Fitting a minibinder to a TraR/DksA zinc finger protein

How does a small protein grip a helical surface where a few greasy side chains sit among many charged and polar ones? It has to shield the greasy groups from water without burying charges that lack a partner. The target here is a TraR/DksA C4-type zinc finger protein from Gammaproteobacteria, and the binder is a helical minibinder of 74 residues.

Target sequence: MPFQEYKRRLIQRKMELERQQVSLQQDLSKEHSHDFAEQAQERENDDVLTSLKHHAEAELAEINQALLRMEQGVYAQCTRCGAKINPARLEALPATAFCVNCSH

Starting binder: SGEYMRRIEEALRLAEEVLRKSKDPKLRANVKLLSEMLKRLRIKGGPPSDIEAWLVSAIISWLKRSLEQIEAAQ

Backbone model:
């Protein structure tokens, strides 16, 4: 896949995640019901939404770092060992910083 | 473990069902993000950390409740 297409996908994904973060924060800021049964369910929902927000934050950080590596000319270079990241891996995970051997 | 991977696949199936049944843009965006999280966990493989196992279970419960809410609104 062309380098510019990976960049376009990353920027589009970044914009989607930024919008999602705003929506998740709005949901987490809603007042809870005064009904105790509904409050318990709302807290469980908040726990999942908080985890989703943290996941989105982590993905945003990965994308920003991948875009920086593109600007620096090292997009396909594993940041841990310096090896070339397999093109198939970049196709599946455009923001990855690691080759398959270092991804753990 | 095989059980962990089966739960990830269950969660992905539930996410697909929510996306098939709902036109709500916010719910769909949340579920697409959940699907991406699950796909990354599947690629990473097992064994899961305690947090990862808890997250997959919480996502399954969340998706089932979302489906119940969709059906109740119809």
């Amino acid at each position: 896949m062309p380098f510019q297409e990976y960049k376009r996908r990353l920027i589009q994904r970044k914009m989607e995640l930024e919008r999602q973060q705003v929506s998740l924060q709005q949901d987490l800021s809603k007042e809870h019901s005064h009904d105790f049964a509904e409050q318990a369910q709302e807290r469980e929902n908040d726990d999942v939404l908080t985890s989703l927000k943290h996941h989105a934050e982590a993905e945003l950080a990965e994308i920003n770092q991948a875009l920086l590596r593109m600007e620096q000319g090292v997009y396909a270079q594993c940041t841990r060992c310096g090896a070339k990241i397999n093109p198939a891996r970049l196709e599946a995970l455009p923001a990855t910083a690691f080759c398959v051997n270092c991804s753990h | 473990s095989g059980e962990y991977m089966r739960r990830i696949e269950e969660a992905l199936r539930l996410a697909e069902e929510v996306l098939r049944k709902s036109k709500d843009p916010k719910l769909r965006a949340n579920v697409k993000l959940l699907s991406e999280m699950l796909k990354r966990l599947r690629i990473k493989g097992g064994p899961p950390s305690d947090i990862e196992a808890w997250l997959v279970s919480a996502i399954i419960s969340w998706l089932k409740r979302s489906l119940e809410q969709i059906e109740a609104a119809q």

Every structure and outcome below is a computed prediction, untested by experiment. Each design is made from the incumbent, the best binder so far, and compared with it. Changes are always in the binder, and target residues are marked as such.

1. Q: M37, on the binder's second helix, rests against target L52 and H55. Is M to R at position 37 likely to reinforce the interaction? A: No, it likely undermines it. No reliable bound arrangement emerges, perhaps because a charge is costly to bury beside a leucine.

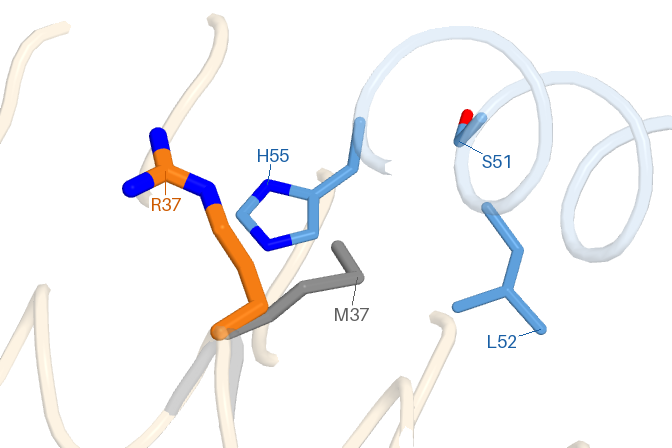
M to R at position 37, laid onto the incumbent's pose, with the old side chain gray, the new one orange and target S51, L52 and H55 blue. Throughout, dashed lines are the polar contacts of just the one model drawn; the discussion ignores those that don't recur across predictions.

2. Q: G2, in the first helix, has no lasting target contact. Is predicted binding worse or better with G to N at position 2? A: Neither; it is about unchanged, and the incumbent stays. Asparagine makes no lasting contact either.

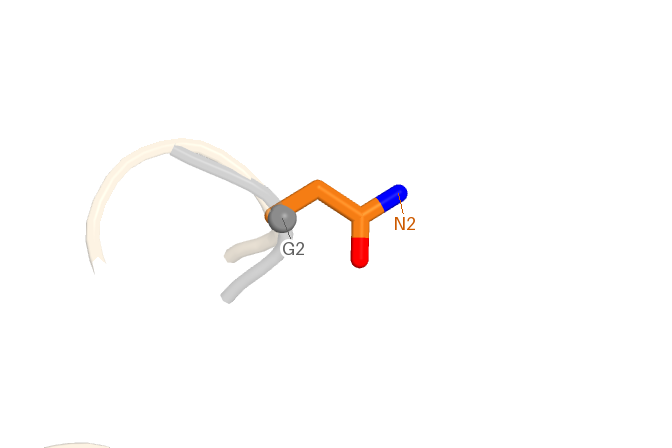
G to N at position 2, with the old binder laid onto the new pose and no target residue nearby.

3. Q: Is V a better predicted partner than M for target L52 and H55, in a design with M to V at position 37? A: No, it is predicted worse. The binder's placement becomes uncertain. Short, branched valine may lack the reach that this pose calls for.

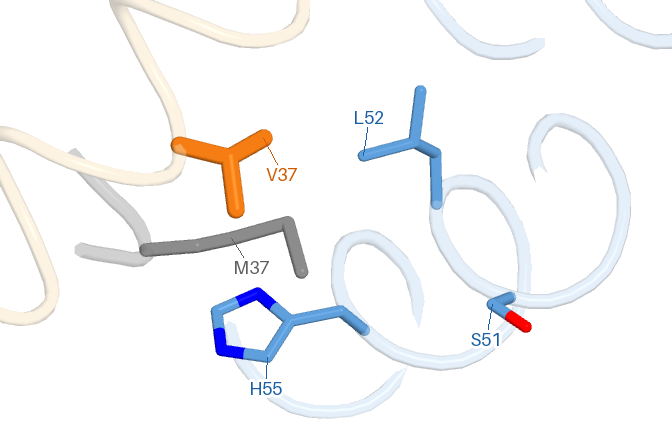
M to V at position 37, beside target S51, L52 and H55.

4. Q: K26, in the second helix, forms a salt bridge with target D27. How does K to R at position 26 compare with the incumbent? A: It probably underperforms. The model finds no dependable pose, so keeping the positive charge is apparently not enough.

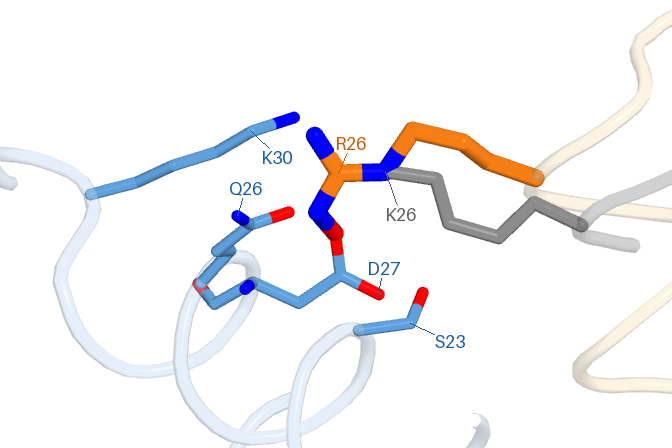
K to R at position 26, near target S23, Q26, D27 and K30.

5. Q: Is the interaction likely to be reinforced by K to S at position 26, the partner of target D27? A: No, it is likely undermined. The complex is again uncertain. Serine cannot form a salt bridge, though arginine's result suggests that lysine's shape matters too.

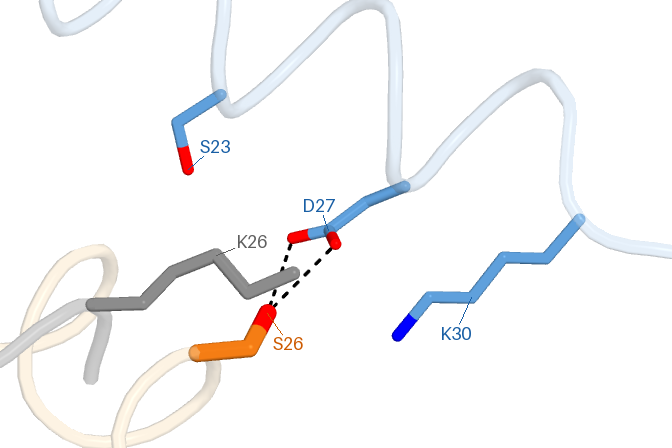
K to S at position 26, near target S23, D27 and K30.

6. Q: L33, in the second helix, touches target Q20 and L52, while the third helix's E52 and A53 have no steady partners. Is predicted binding worse or better with L to F at position 33, E to A at position 52 and A to I at position 53? A: Worse. No convincing pose appears, and the blame cannot be assigned to any one change.

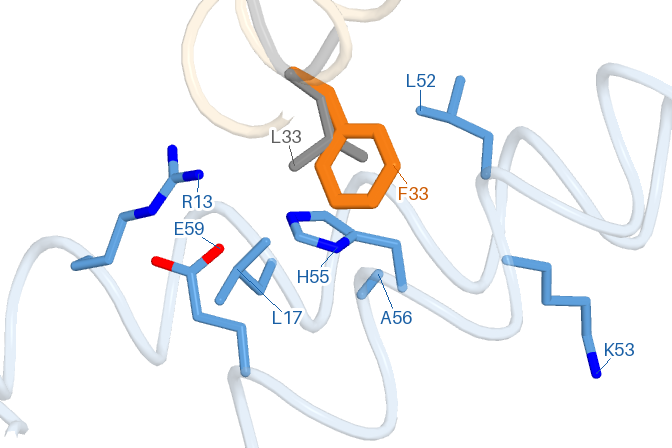
L to F at position 33, laid onto the incumbent's pose near target R13, L17, L52 and H55.

7. Q: S61, in the third helix, makes no consistent target contact. Is the design with S to N at position 61 predicted to be the better binder? A: Yes, far better, and it becomes the incumbent. N61 hydrogen bonds to target E44, and binder E36 gains a salt bridge with target R13. The longer amide plausibly reaches a carboxylate that serine cannot.

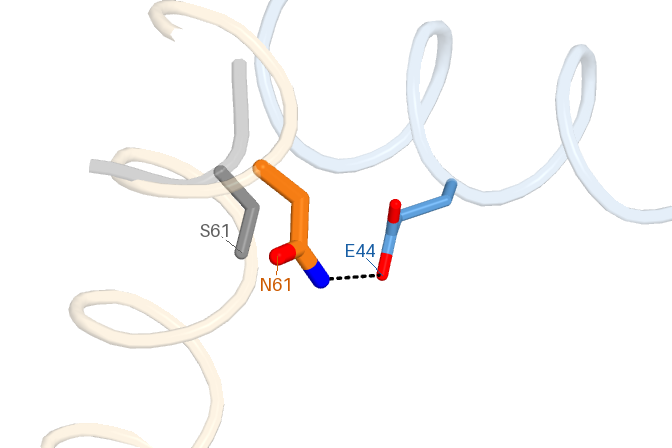
S to N at position 61, beside target E44.

8. Q: L33 now lies against target Q20, L52 and H55. How does L to K at position 33 fare? A: It probably falls far short of the incumbent. The binder finds no clear placement, possibly because lysine brings a charge to a contact that favors hydrocarbon.

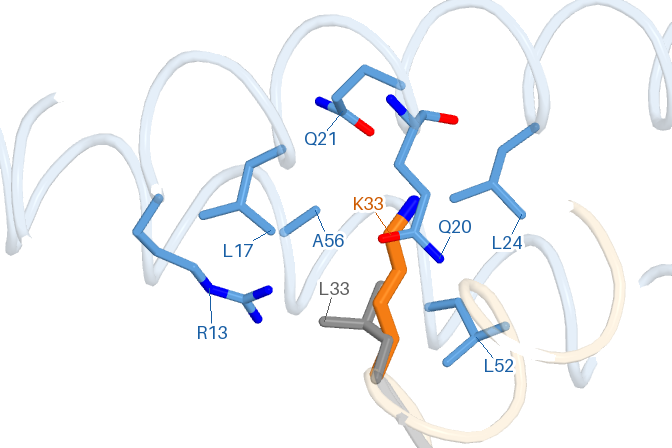
L to K at position 33, laid onto the incumbent's pose near target R13, L17, Q20 and L52.

9. Q: Is L to Q at position 33, at that same contact with target Q20, L52 and H55, likely to reinforce the interaction? A: No, it likely weakens it greatly. Q33 still touches target L52 and hydrogen bonds to target R13, but the backbone of binder A29 loses its hydrogen bond to target Q20. The new polar contact seems a poor trade for leucine's fit.

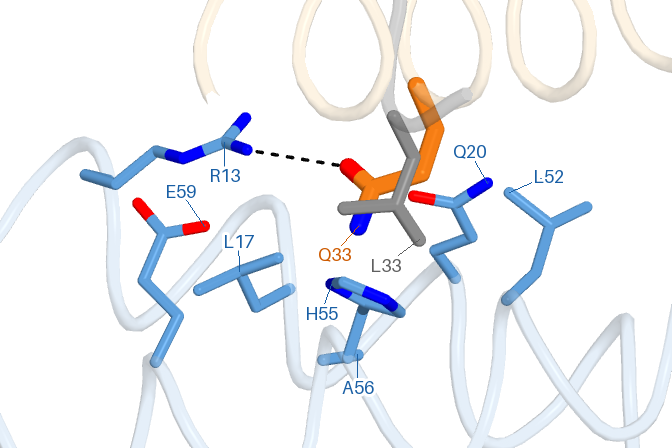
L to Q at position 33, among target R13, Q20, L52 and H55.

10. Q: L41, in the second helix, has no regular target contact. Is modelled binding worse or better with L to M at position 41? A: Better, and the change is carried forward. M41 has no regular contact either, and binder M37 loses touch with target L52, so the contacts do not explain the gain.

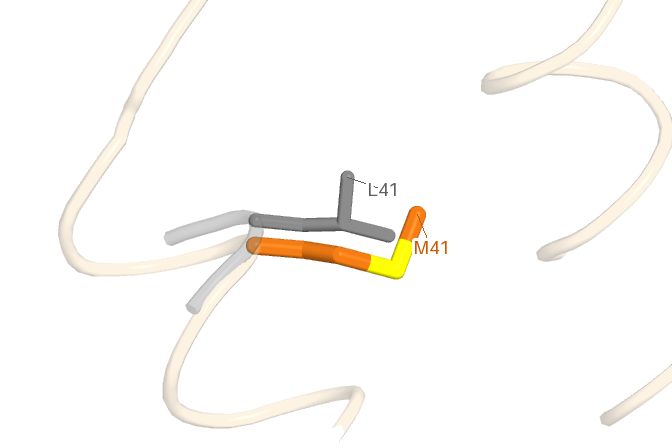
L to M at position 41, with no target residue close enough to draw.

11. Q: R65, in the third helix, touches target Q41, forms a salt bridge with target E44 and hydrogen bonds to target N45. Does R to K at position 65 give a better predicted binder? A: No, a worse one. Lysine only grazes target Q41. Its single amine probably cannot serve several partners as arginine's broad guanidinium group does.

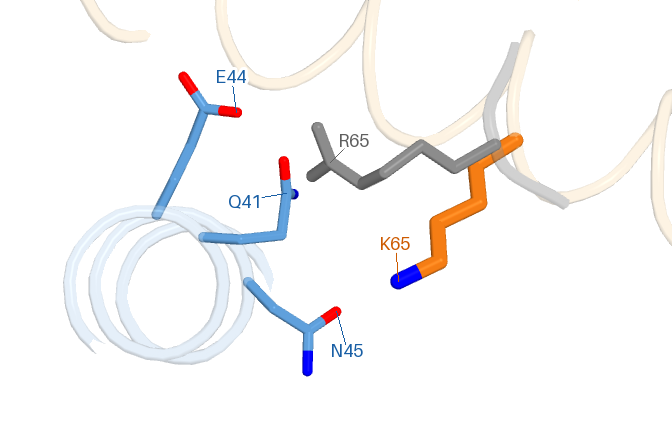
R to K at position 65, beside target Q41, E44 and N45.

12. Q: W62, in the third helix, covers target N45 and V48. How does W to F at position 62 compare with the incumbent? A: It probably underperforms by a wide margin. Phenylalanine only brushes those residues, suggesting that the smaller ring falls short in this pose.

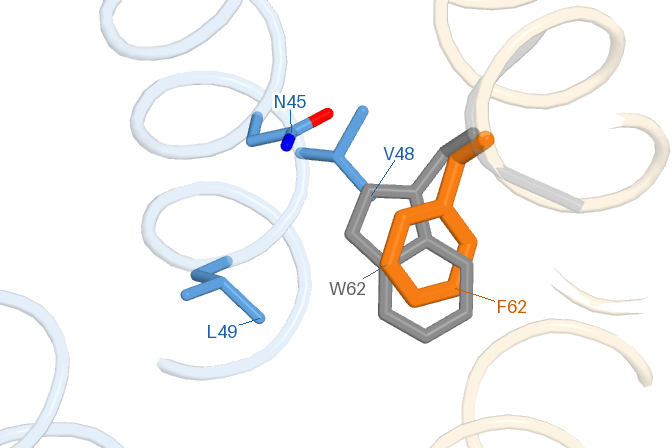
W to F at position 62, beside target N45, V48 and L49.

13. Q: A58, in the third helix, sits against target E44. Is A to D at position 58 likely to reinforce the interaction? A: No, it likely undermines it severely. No trustworthy pose remains, and repulsion between neighboring carboxylates is a plausible cause in this arrangement.

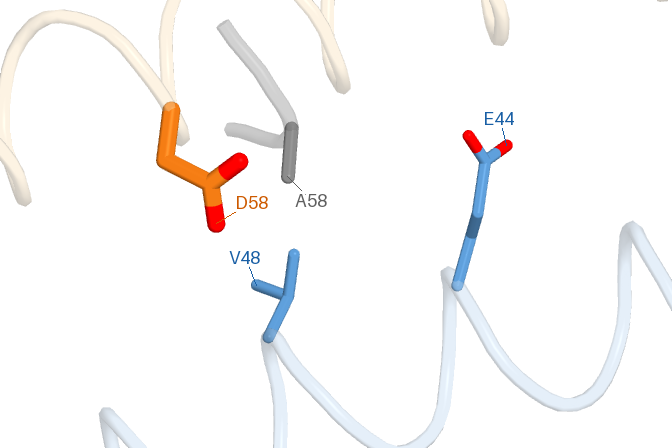
A to D at position 58, beside target E44 and V48.

14. Q: M37 now meets target S51 and H55. Is predicted binding worse or better with M to W at position 37? A: Worse. W37 lies on target L52 and the binder shifts, separating its A29 from target Q20 and its N30 from target L52. The bulky ring may push its neighbors out of place.

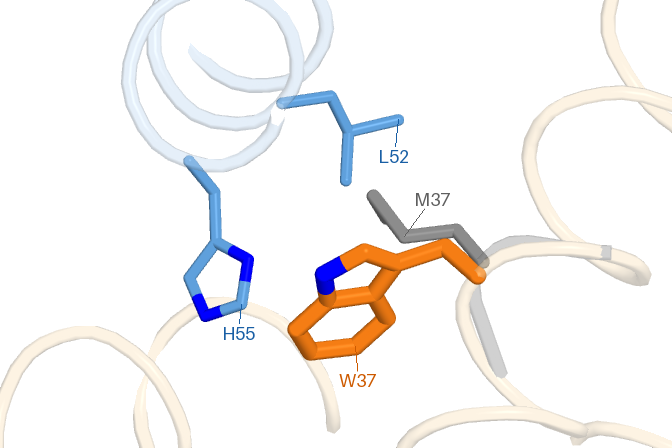
M to W at position 37, with the old binder laid onto the new pose beside target L52 and H55.

15. Q: N30, in the second helix, touches target L52; M37 meets target S51 and H55; and W62 covers target N45 and V48. Do N to L at position 30, M to T at position 37 and W to F at position 62 make a better predicted binder? A: Yes, far better, and all three join the incumbent. The pose shifts, placing L30 on target L49, T37 on target L52 and F62 against target N45 and V48, while K26 gives up its salt bridge. No single change can take the credit. Since phenylalanine alone fares badly, the new pose probably lets these side chains fit the hydrophobic strip together.

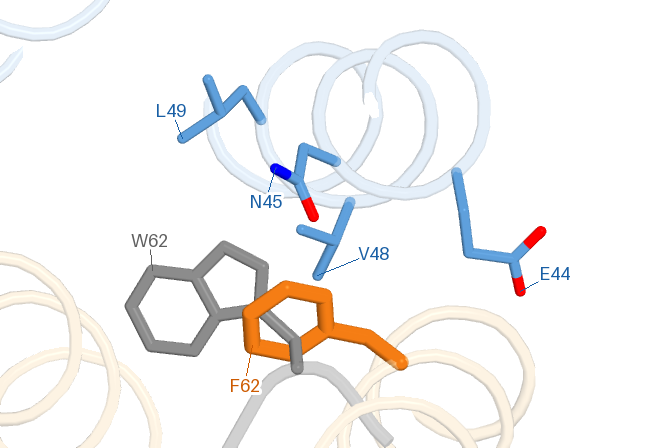
W to F at position 62, near target E44, N45, V48 and L49.

16. Q: I43, in the second helix, skims target A92 and L93; N61 now only grazes target E44; and F62 rests on target N45 and V48. How do I to M at position 43, N to D at position 61 and F to Y at position 62 fare together? A: They probably leave the design far behind the incumbent. Its placement is unresolved. Aspartate near target E44 is one suspect, but no design isolates it.

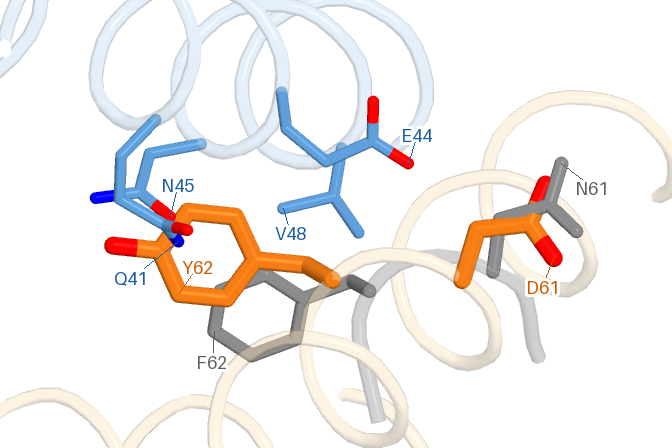
F to Y at position 62 and N to D at position 61, laid onto the incumbent's pose near target Q41, E44, N45 and V48.

17. Q: L55, in the third helix, nestles among target S51, L52 and H55. Is L to M at position 55 likely to reinforce the interaction? A: No, it likely undermines it. Methionine keeps those partners, but binder K44, I51 and W54 lose contact with target L93, H55 and H54, respectively. The longer chain may disturb the surrounding fit.

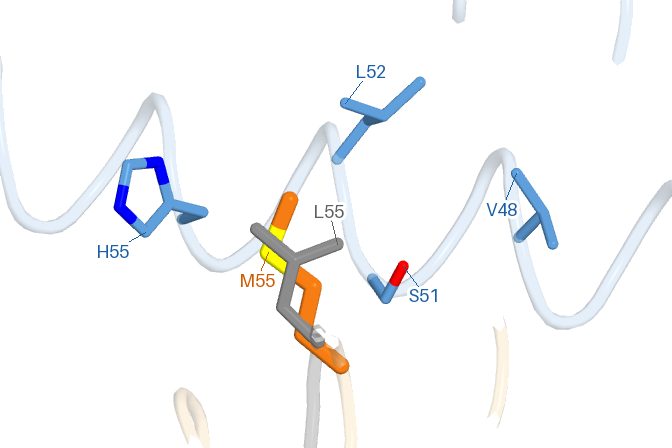
L to M at position 55, among target V48, S51, L52 and H55.

18. Q: A58 now rests on target V48. Is predicted binding worse or better with A to D at position 58 in this setting? A: Neither; it is about the same, and alanine stays. D58 touches target D47, V48 and S51, hydrogen bonding to the serine, while binder L34 and W54 lose some contacts. Unlike in design 13, the shifted pose may spare aspartate a close approach to target E44.

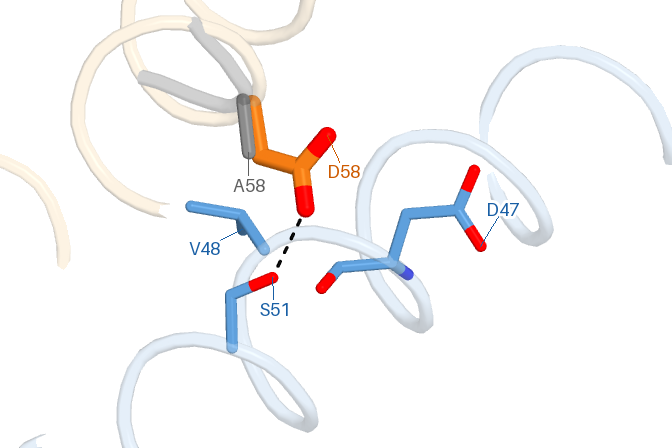
A to D at position 58, beside target D47, V48 and S51.

19. Q: Q69, late in the third helix, just reaches target Q41. Is the design with Q to I at position 69 predicted to be the better binder? A: No, it is predicted comparable, and the incumbent stays. Isoleucine sits more fully against target Q41, but this peripheral contact appears to add little.

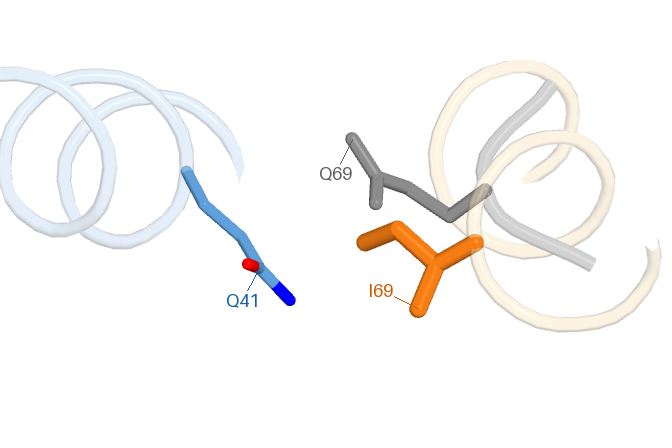
Q to I at position 69, beside target Q41.

The best overall is design 15, predicted to bind far better than the start. It carries N to L at position 30, M to T at position 37, L to M at position 41, S to N at position 61 and W to F at position 62.

Final binder: SGEYMRRIEEALRLAEEVLRKSKDPKLRALVKLLSETLKRMRIKGGPPSDIEAWLVSAIINFLKRSLEQIEAAQ

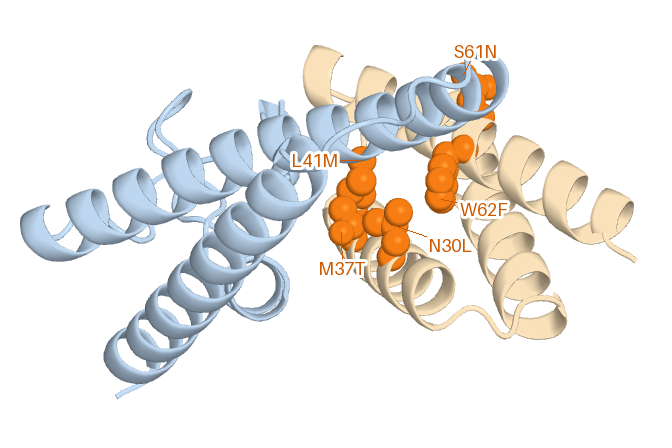
The final complex, with the target pale blue, the binder pale orange and side chains that differ from the start as orange spheres.

What does this target want? The predictions favor two helices that cover target V48, L49, L52 and H55 with mostly nonpolar side chains. The binder's second helix supplies L30, L33, L34, T37 and M41, and its third supplies I51, L55, A58 and F62, with W54 alongside, hydrogen bonding to target S51. Around this core, they favor arginine at position 65 and asparagine at position 61 near target E44, although the asparagine's contact is slight in the final pose. Binder R40 and K44 add salt bridges to target E59 and E62.

The predictions argue against lysine or glutamine at position 33, methionine at position 55 and lysine at position 65. Other preferences depend on the pose. Before the shift, they favor lysine at position 26, methionine over arginine, valine or tryptophan at position 37, tryptophan at position 62, and no aspartate at position 58. After it, that aspartate is tolerated, and the favored fit is leucine at position 30, threonine at position 37 and phenylalanine at position 62, taken as a set.